An antibody Fv against a Deinococcus IS110 family transposase

Our starting design was an antibody Fv that sat, mostly by its heavy chain, across a helix and a neighbouring strand of an IS110 family transposase from Deinococcus.

Target sequence: MLTLGIDIGKRELYVCLQESLEGNRRIVAQRGPISNNAAGLRKLTDWVGKFTGHQPVQVVMEATNVYWENAAWHFHQLNWSVSVVNPAQVKYFARSVLRRGKTDAMDAEIIASFGSVMALRGCLKRLG

Starting design: VH: EVQLVESGGGLVQPGGSLRLSCAASGFTSSNGGMHWVRQAPGKGLEWVASIITGYGSTSYADSVKGRFTISADTSKNTAYLQMNSLRAEDTAVYYCARSAFVIVGGEVHVVTFAYWGQGTLVTVSS VL: DIQMTQSPSSLSASVGDRVTITCRASQSVFSPFAWYQQKPGKAPKLLIYSEFLLLSGVPSRFSGSRSGTDFTLTISSLQPEDFATYYCQQQYSGIATFGQGTKVEIK

This is the structural model for those sequences.
């Protein structure tokens, strides 16, 4: 399973692509800064494609402000799964793994790790 | 309260032009999908054009490509449909619609036509 | 582009009947799928999004399902206010496609 964690800023985004296999997670690649606009999102898609080929990627972002919406539209139009998560839950998760320091690259990594954990446990579920 | 109000419909001759407007109110997001969907008298729904405001993506039905242009003015919360080279088969009620995001268990669902206006009639006739 | 073939084009039913409407997509894709209700002289309104999720306020007698390229709207016990025309709709790669509509009339 491949998860793309995105740290979404007003103007820039940082990303971490992670693979989860048999309960093990590893960082496949990281990148940033990337512009938070259509051109930057196209570059991001092309970059992810270098690692994924035809495999589906789960996109995970924090639901902070409206800055995630451009990315949500972009990946939705590509028919990729998009999830937004509560920033407080990500912050609590970061503390539980004893993270030291805080950079945009570290935030993207934590968001990807959180998304992978939540998907494995079925906590990212559809409600009707 | 959220609202979409179409205007600019009317009678026009074949080959003529018309500009439709859709004024949106009560929405807090600038990154909305705005759409035009038409319905000819006694017929079904036909999607015409879409714009994702903020992101800037546009798309068109094959039946209107090259003749119709969708645009938006985010400062006025208004989408537009410029219709050129009109034909009799373009006669329809034109609805404005807006997308919404719905988050369920963390998953983002796009509802393409979550909100609809009342419609405005366009008649293309000699 | 995806073509949507909706059936039947019309049906007559009595209050209390179970009603089933089917929409067939020309391709098997995982993308947004929705059902709309339209009454004469009114704009359509959304009933179901993402194949089976009911919009808040829509009665639970409405349900949606999918089997391969076949999408189904079911009304478990038809009510007087359900006489309307129903449309399926799918969006893929920025292109939206509606089915032809199904008119549900009182018997």

Every structure and outcome here was predicted by computer, and none was measured in an experiment. Binder residues carry H: or L: for the heavy or light chain, numbered sequentially along each, and target residues have no prefix.

On the helix, H:I52, H:S99, H:F101 and H:V110 gathered around W73, while H:S29, H:N31 and H:Y55 hydrogen-bonded to E69, N70 and H74, respectively. On the strand, H:G106 and H:V108 of CDR-H3 paired backbone to backbone with V84 and V82. The light chain touched H76, N79 and R126. This design was our first reference, meaning the best so far, from which each mutant was made.

1. The binder with H:S29L+H:V104F was predicted to underperform the reference. In CDR-H1, leucine gave up the serine's hydrogen bond to E69, while H:104 had no lasting contact before or after. The pose shifted and H:I103 left W68, though either mutation could have caused that.

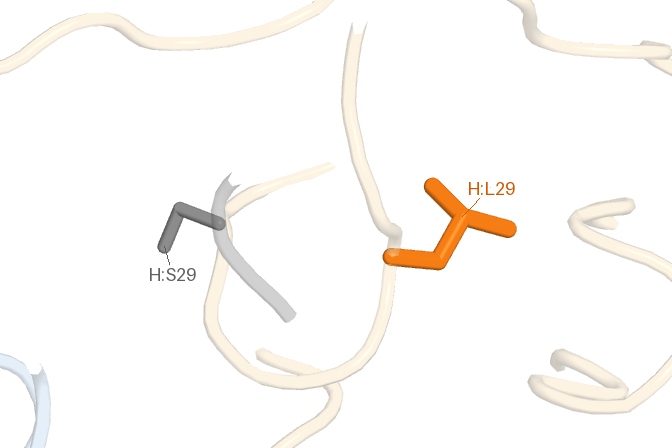
H:S29L, with the old binder laid onto the new pose, the old side chain gray and the new one orange; target residues, blue in close-ups, were too distant to draw. Dashes in these pictures mark polar contacts in a single prediction; the text goes by what most predictions agree on, which may be fewer bonds.

2. H:G32I+H:I52Y gave a stronger predicted hit than the reference. In CDR-H2, tyrosine kept the isoleucine's contact with W73 and added hydrogen bonds to N70 and the backbone of E69 and N70. H:I32, like the glycine, only grazed W73. A ring tipped with a hydroxyl plausibly suited this partly polar patch, although the CDR-H1 hydrogen bonds also rearranged. Both mutations were carried forward.

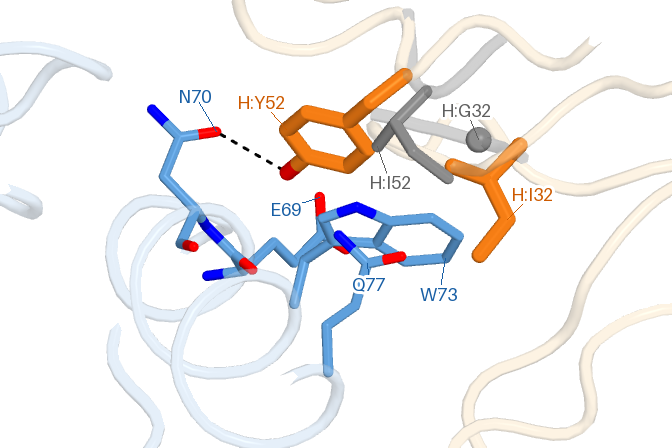
H:I52Y and H:G32I beside target E69, N70, W73 and Q77.

3. Modelling H:Y52H+H:F101I suggested far poorer binding to the target. The tyrosine had bonded to the helix, and the phenylalanine had rested against W68, E69, A72 and W73. No reliable pose emerged, so there were no new contacts to explain the loss.

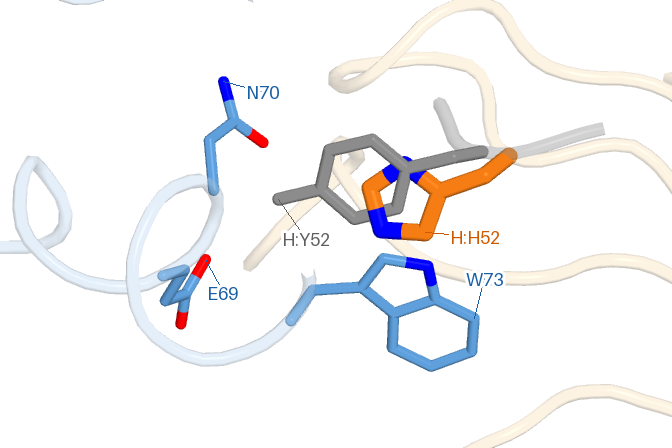
H:Y52H with target E69, N70 and W73.

4. According to the prediction, H:V110Y+L:F52Q made the binder worse at holding the target. Tyrosine met W73 and H76 as valine had, but the backbone hydrogen bond to H76 disappeared, as did the bonds from H:Y52 to the helix backbone. L:52 had no stable contact either way, so I suspected crowding by the larger ring at H:110.

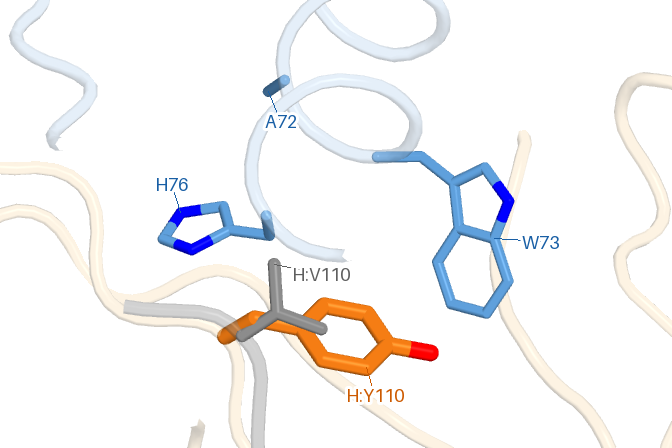
H:V110Y with target A72, W73 and H76.

5. The computed binding outcome for H:Y52R+H:G106M, against the reference, was a large loss. Arginine still reached N70 and W73 but lacked the tyrosine's bonds to the helix backbone. Methionine kept the glycine's pairing with V84 and added contact with V85, M118 and L124. A long, charged side chain at H:52 seemed the likelier culprit.

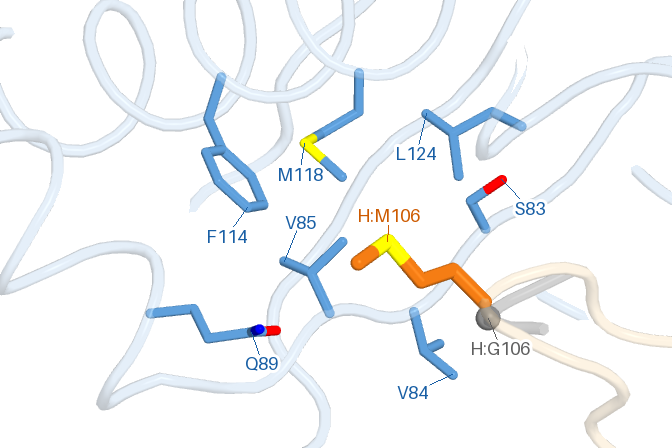
H:G106M among target V84, V85, M118 and L124.

6. If I had to sum up the prediction for H:F101V+L:Q91G, it was much worse. The mutations removed the ring lying between W68 and W73 and the CDR-L3 glutamine that hydrogen-bonded to Q77, and the binder could not be placed with confidence. As in mutant 3, H:101 had become beta-branched, which may have fitted poorly, but neither mutant tested that alone.

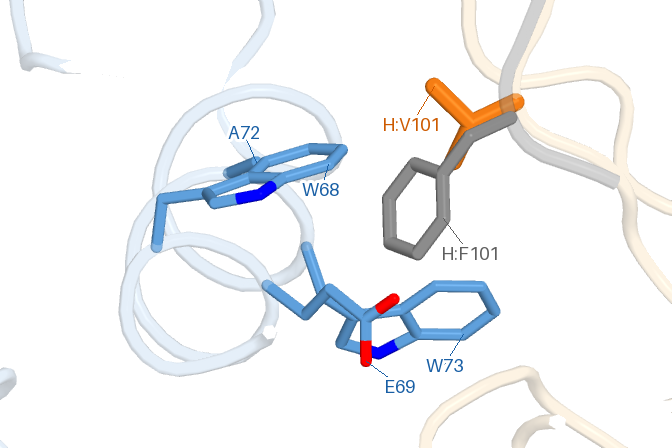
H:F101V, laid onto the earlier design's pose, with target W68, E69, A72 and W73.

7. The binder with H:N31Q+H:V108N was predicted to fall far short of the reference. The longer glutamine lost the asparagine's hydrogen bonds to E69. At H:108, backbone pairing moved from V82 to V84, and in the shifted pose H:F101 left W73. A polar amide probably sat badly among W68, V82 and V84, though both mutations may have contributed.

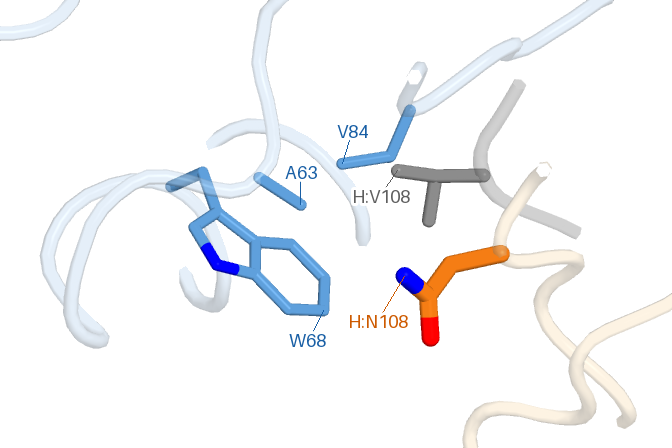
H:V108N, with the old binder laid onto the new pose, near target A63, W68 and V84.

8. H:G106E+L:F30S+L:S93R+L:G94L gave a weaker predicted hit. Glutamate kept the V84 pairing but brought a charge against nonpolar M118. L:S30 touched N79 without the former backbone hydrogen bond, and the new CDR-L3 side chains only brushed W73 and Q77. The pose moved and H:Y52 lost its hydrogen bonds, which may have been the main cost.

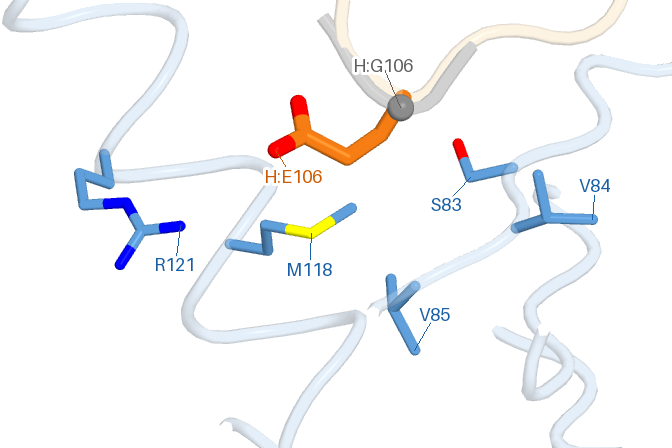
H:G106E with target V84, V85, M118 and R121.

9. Modelling H:G106Y+L:G94Y suggested better binding to the target. H:Y106 preserved the V84 pairing, lay against V85, M118 and L124, and hydrogen-bonded to Q89. L:Y94 settled onto Q77, which glycine had hardly reached. Both rings apparently covered unused surface, outweighing a lost bond from H:V110 to H76. This became the reference.

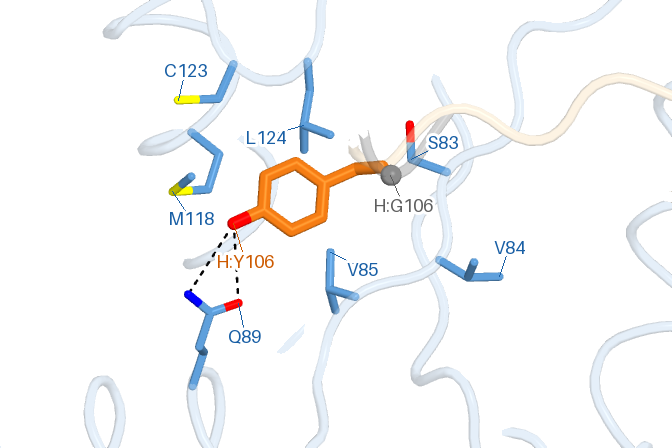
H:G106Y with target V84, V85, Q89, M118 and L124.

10. According to the prediction, H:Y52I+H:Y55L+H:A100Y+H:F101L made the binder better at holding the target. H:I52 surrendered the tyrosine's hydrogen bonds and rested on W73 and Q77. H:L55 kept A38 and N70, left N37, and gained W73 and H74. H:L101 retained the phenylalanine's partners, and H:Y100 only skimmed W73. Meanwhile, H:N31 switched its hydrogen bonds from E69 to N70 and W73. A closer fit around W73 was a plausible reason, with no single mutation isolated. All four were carried forward.

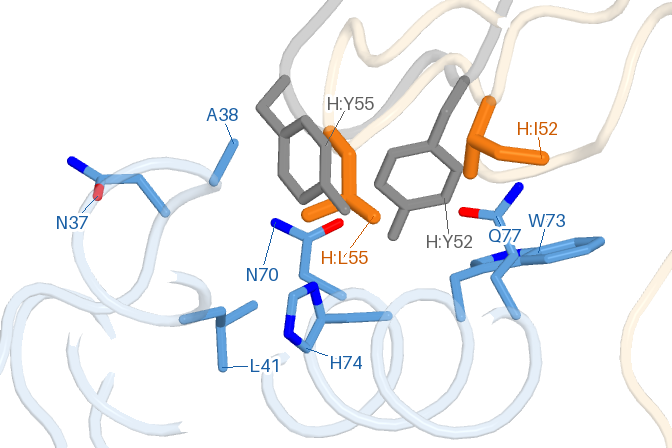
H:Y55L and H:Y52I with target A38, N70, W73, H74 and Q77.

11. The computed binding outcome for H:Y106G+H:E107R, against this new reference, was a wash. Glycine kept the V84 pairing but lost the ring's contacts with V85 and C123. Arginine touched S81 and hydrogen-bonded to S83, where glutamate had scarcely engaged. Either the changes offset each other or neither mattered much.

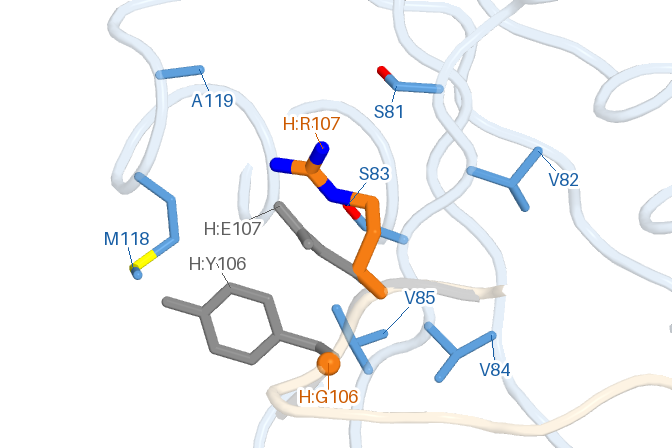
H:Y106G and H:E107R along target S81, V82, S83, V84 and V85.

12. In a word, the prediction for H:E107W+L:A96Y was neutral. Unlike glutamate, tryptophan spread over S81 to S83 and L124 to R126, bonding to the K125 backbone. L:Y96 added a hydrogen bond to Q77. However, H:V108 lost W68 and V84, which perhaps cancelled those additions, and the reference stayed.

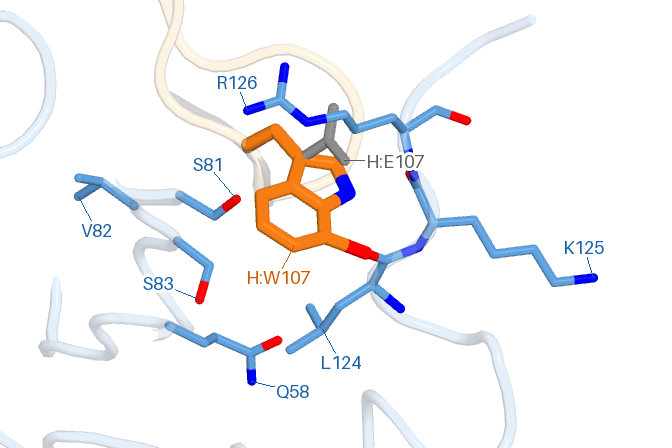
H:E107W with target S81, V82, S83, L124, K125 and R126.

13. The binder with H:N31S+H:Y106G+L:F30S+L:Y94S was predicted to underperform the reference. Every side chain shrank: H:31 lost E69 and its side-chain bond to W73, and H:106 lost V85 and C123. The light-chain serines gave up L127, L78 and the backbone bonds to N79 and Q77. Since mutant 11 had tolerated H:G106, albeit beside an arginine, the other losses probably mattered.

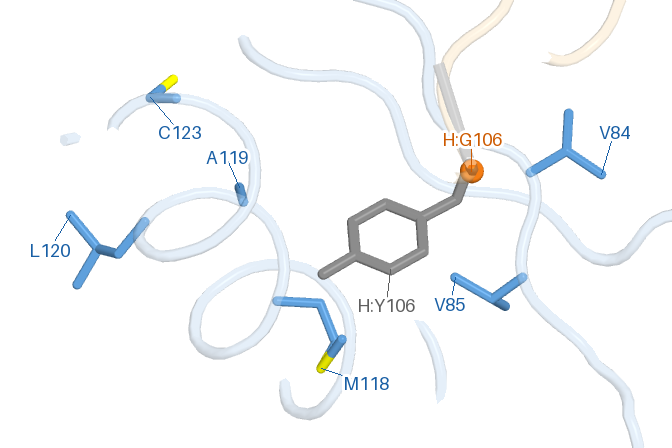
H:Y106G with target V84, V85, M118 and C123.

14. H:I103F+H:E107Q+H:V110I+L:Y94V gave a weaker predicted hit. The larger residues at H:103 and H:110 found no new partners, and H:Q107 remained peripheral. L:V94 kept Q77 but lost L78, while H:V108 slipped off W68 and V84. Extra bulk may have displaced CDR-H3, but the contacts did not single out a cause.

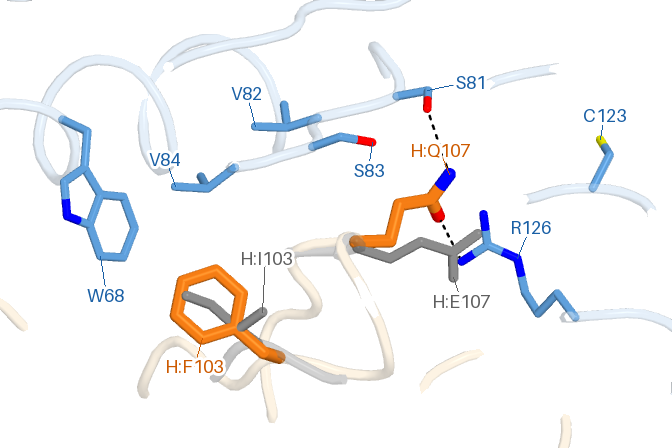
H:E107Q and H:I103F with target W68, V82, S83, V84 and R126.

15. Modelling H:I103V+L:F52D suggested essentially unchanged binding. Valine reached W68 and V84 just as isoleucine had, and the aspartate in CDR-L2 gave up only a glancing touch on K125. The smaller aliphatic residue seemed sufficient at H:103, but neither mutation was kept.

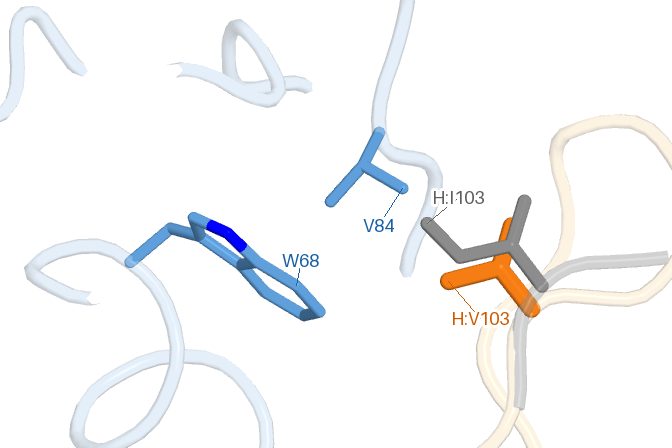
H:I103V with target W68 and V84.

16. According to the prediction, H:L101Q+H:E107N made the binder no better or worse at holding the target. Glutamine lost W68 and A72 but stayed against E69 and W73 and bonded to the E69 backbone. Asparagine added hydrogen bonds to S83 and the K125 backbone. These may have balanced the lost packing and the loss of H:N31's bonds to W73. The reference stood.

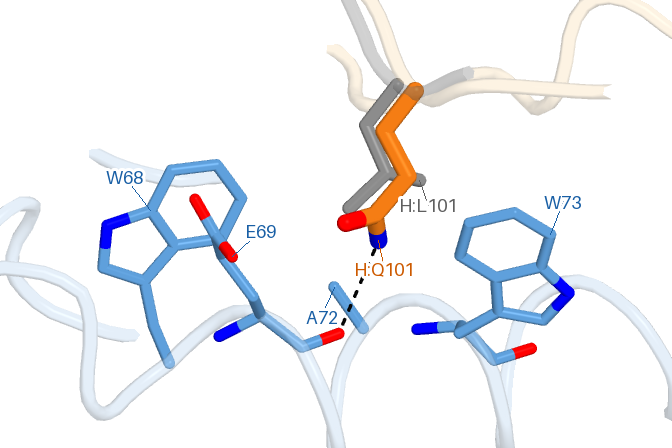
H:L101Q with target W68, E69, A72 and W73.

The best design overall was mutant 10, predicted to bind far better than the start, with a confidently modelled interface. It carried H:G32I+H:Y55L+H:A100Y+H:F101L+H:G106Y+L:G94Y, with H:52 back at its original isoleucine.

Final design: VH: EVQLVESGGGLVQPGGSLRLSCAASGFTSSNIGMHWVRQAPGKGLEWVASIITGLGSTSYADSVKGRFTISADTSKNTAYLQMNSLRAEDTAVYYCARSYLVIVGYEVHVVTFAYWGQGTLVTVSS VL: DIQMTQSPSSLSASVGDRVTITCRASQSVFSPFAWYQQKPGKAPKLLIYSEFLLLSGVPSRFSGSRSGTDFTLTISSLQPEDFATYYCQQQYSYIATFGQGTKVEIK

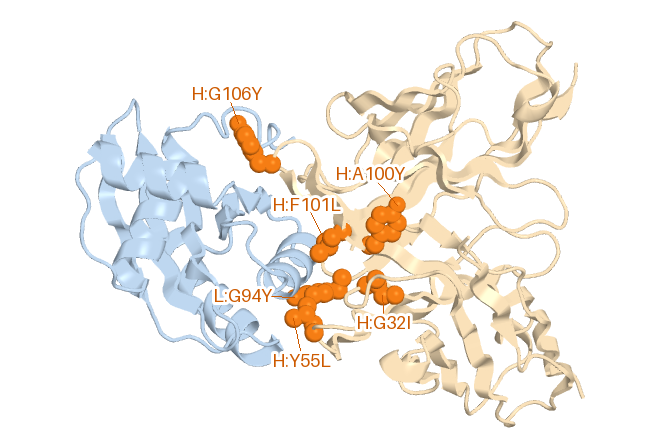
The whole final complex, with the target pale blue, the binder pale orange and side chains that differ from the start as orange spheres.

So what did this target want? Mutations always came in groups, so these preferences were inferences. Around W73, the predictions favored aliphatic side chains at H:52, H:55, H:101 and H:110, with H:N31 supplying hydrogen bonds. Tyrosine also served at H:52, and phenylalanine or glutamine at H:101. Along the strand, they favored backbone pairing from H:106 and H:108 to V84 and V82, with compact hydrophobic residues at H:103 and H:108 beside W68. At the edges, they favored aromatics at L:30 and L:94, near Q77 to N79, and welcomed tyrosine at H:106 without strictly requiring it. Mutants with extra contacts from H:107 brought no net gain.

The predictions disfavored combinations that put histidine or arginine at H:52, a beta-branched residue at H:101, asparagine at H:108 or more bulk at H:110, and those that stripped the aromatics from L:30 or L:94.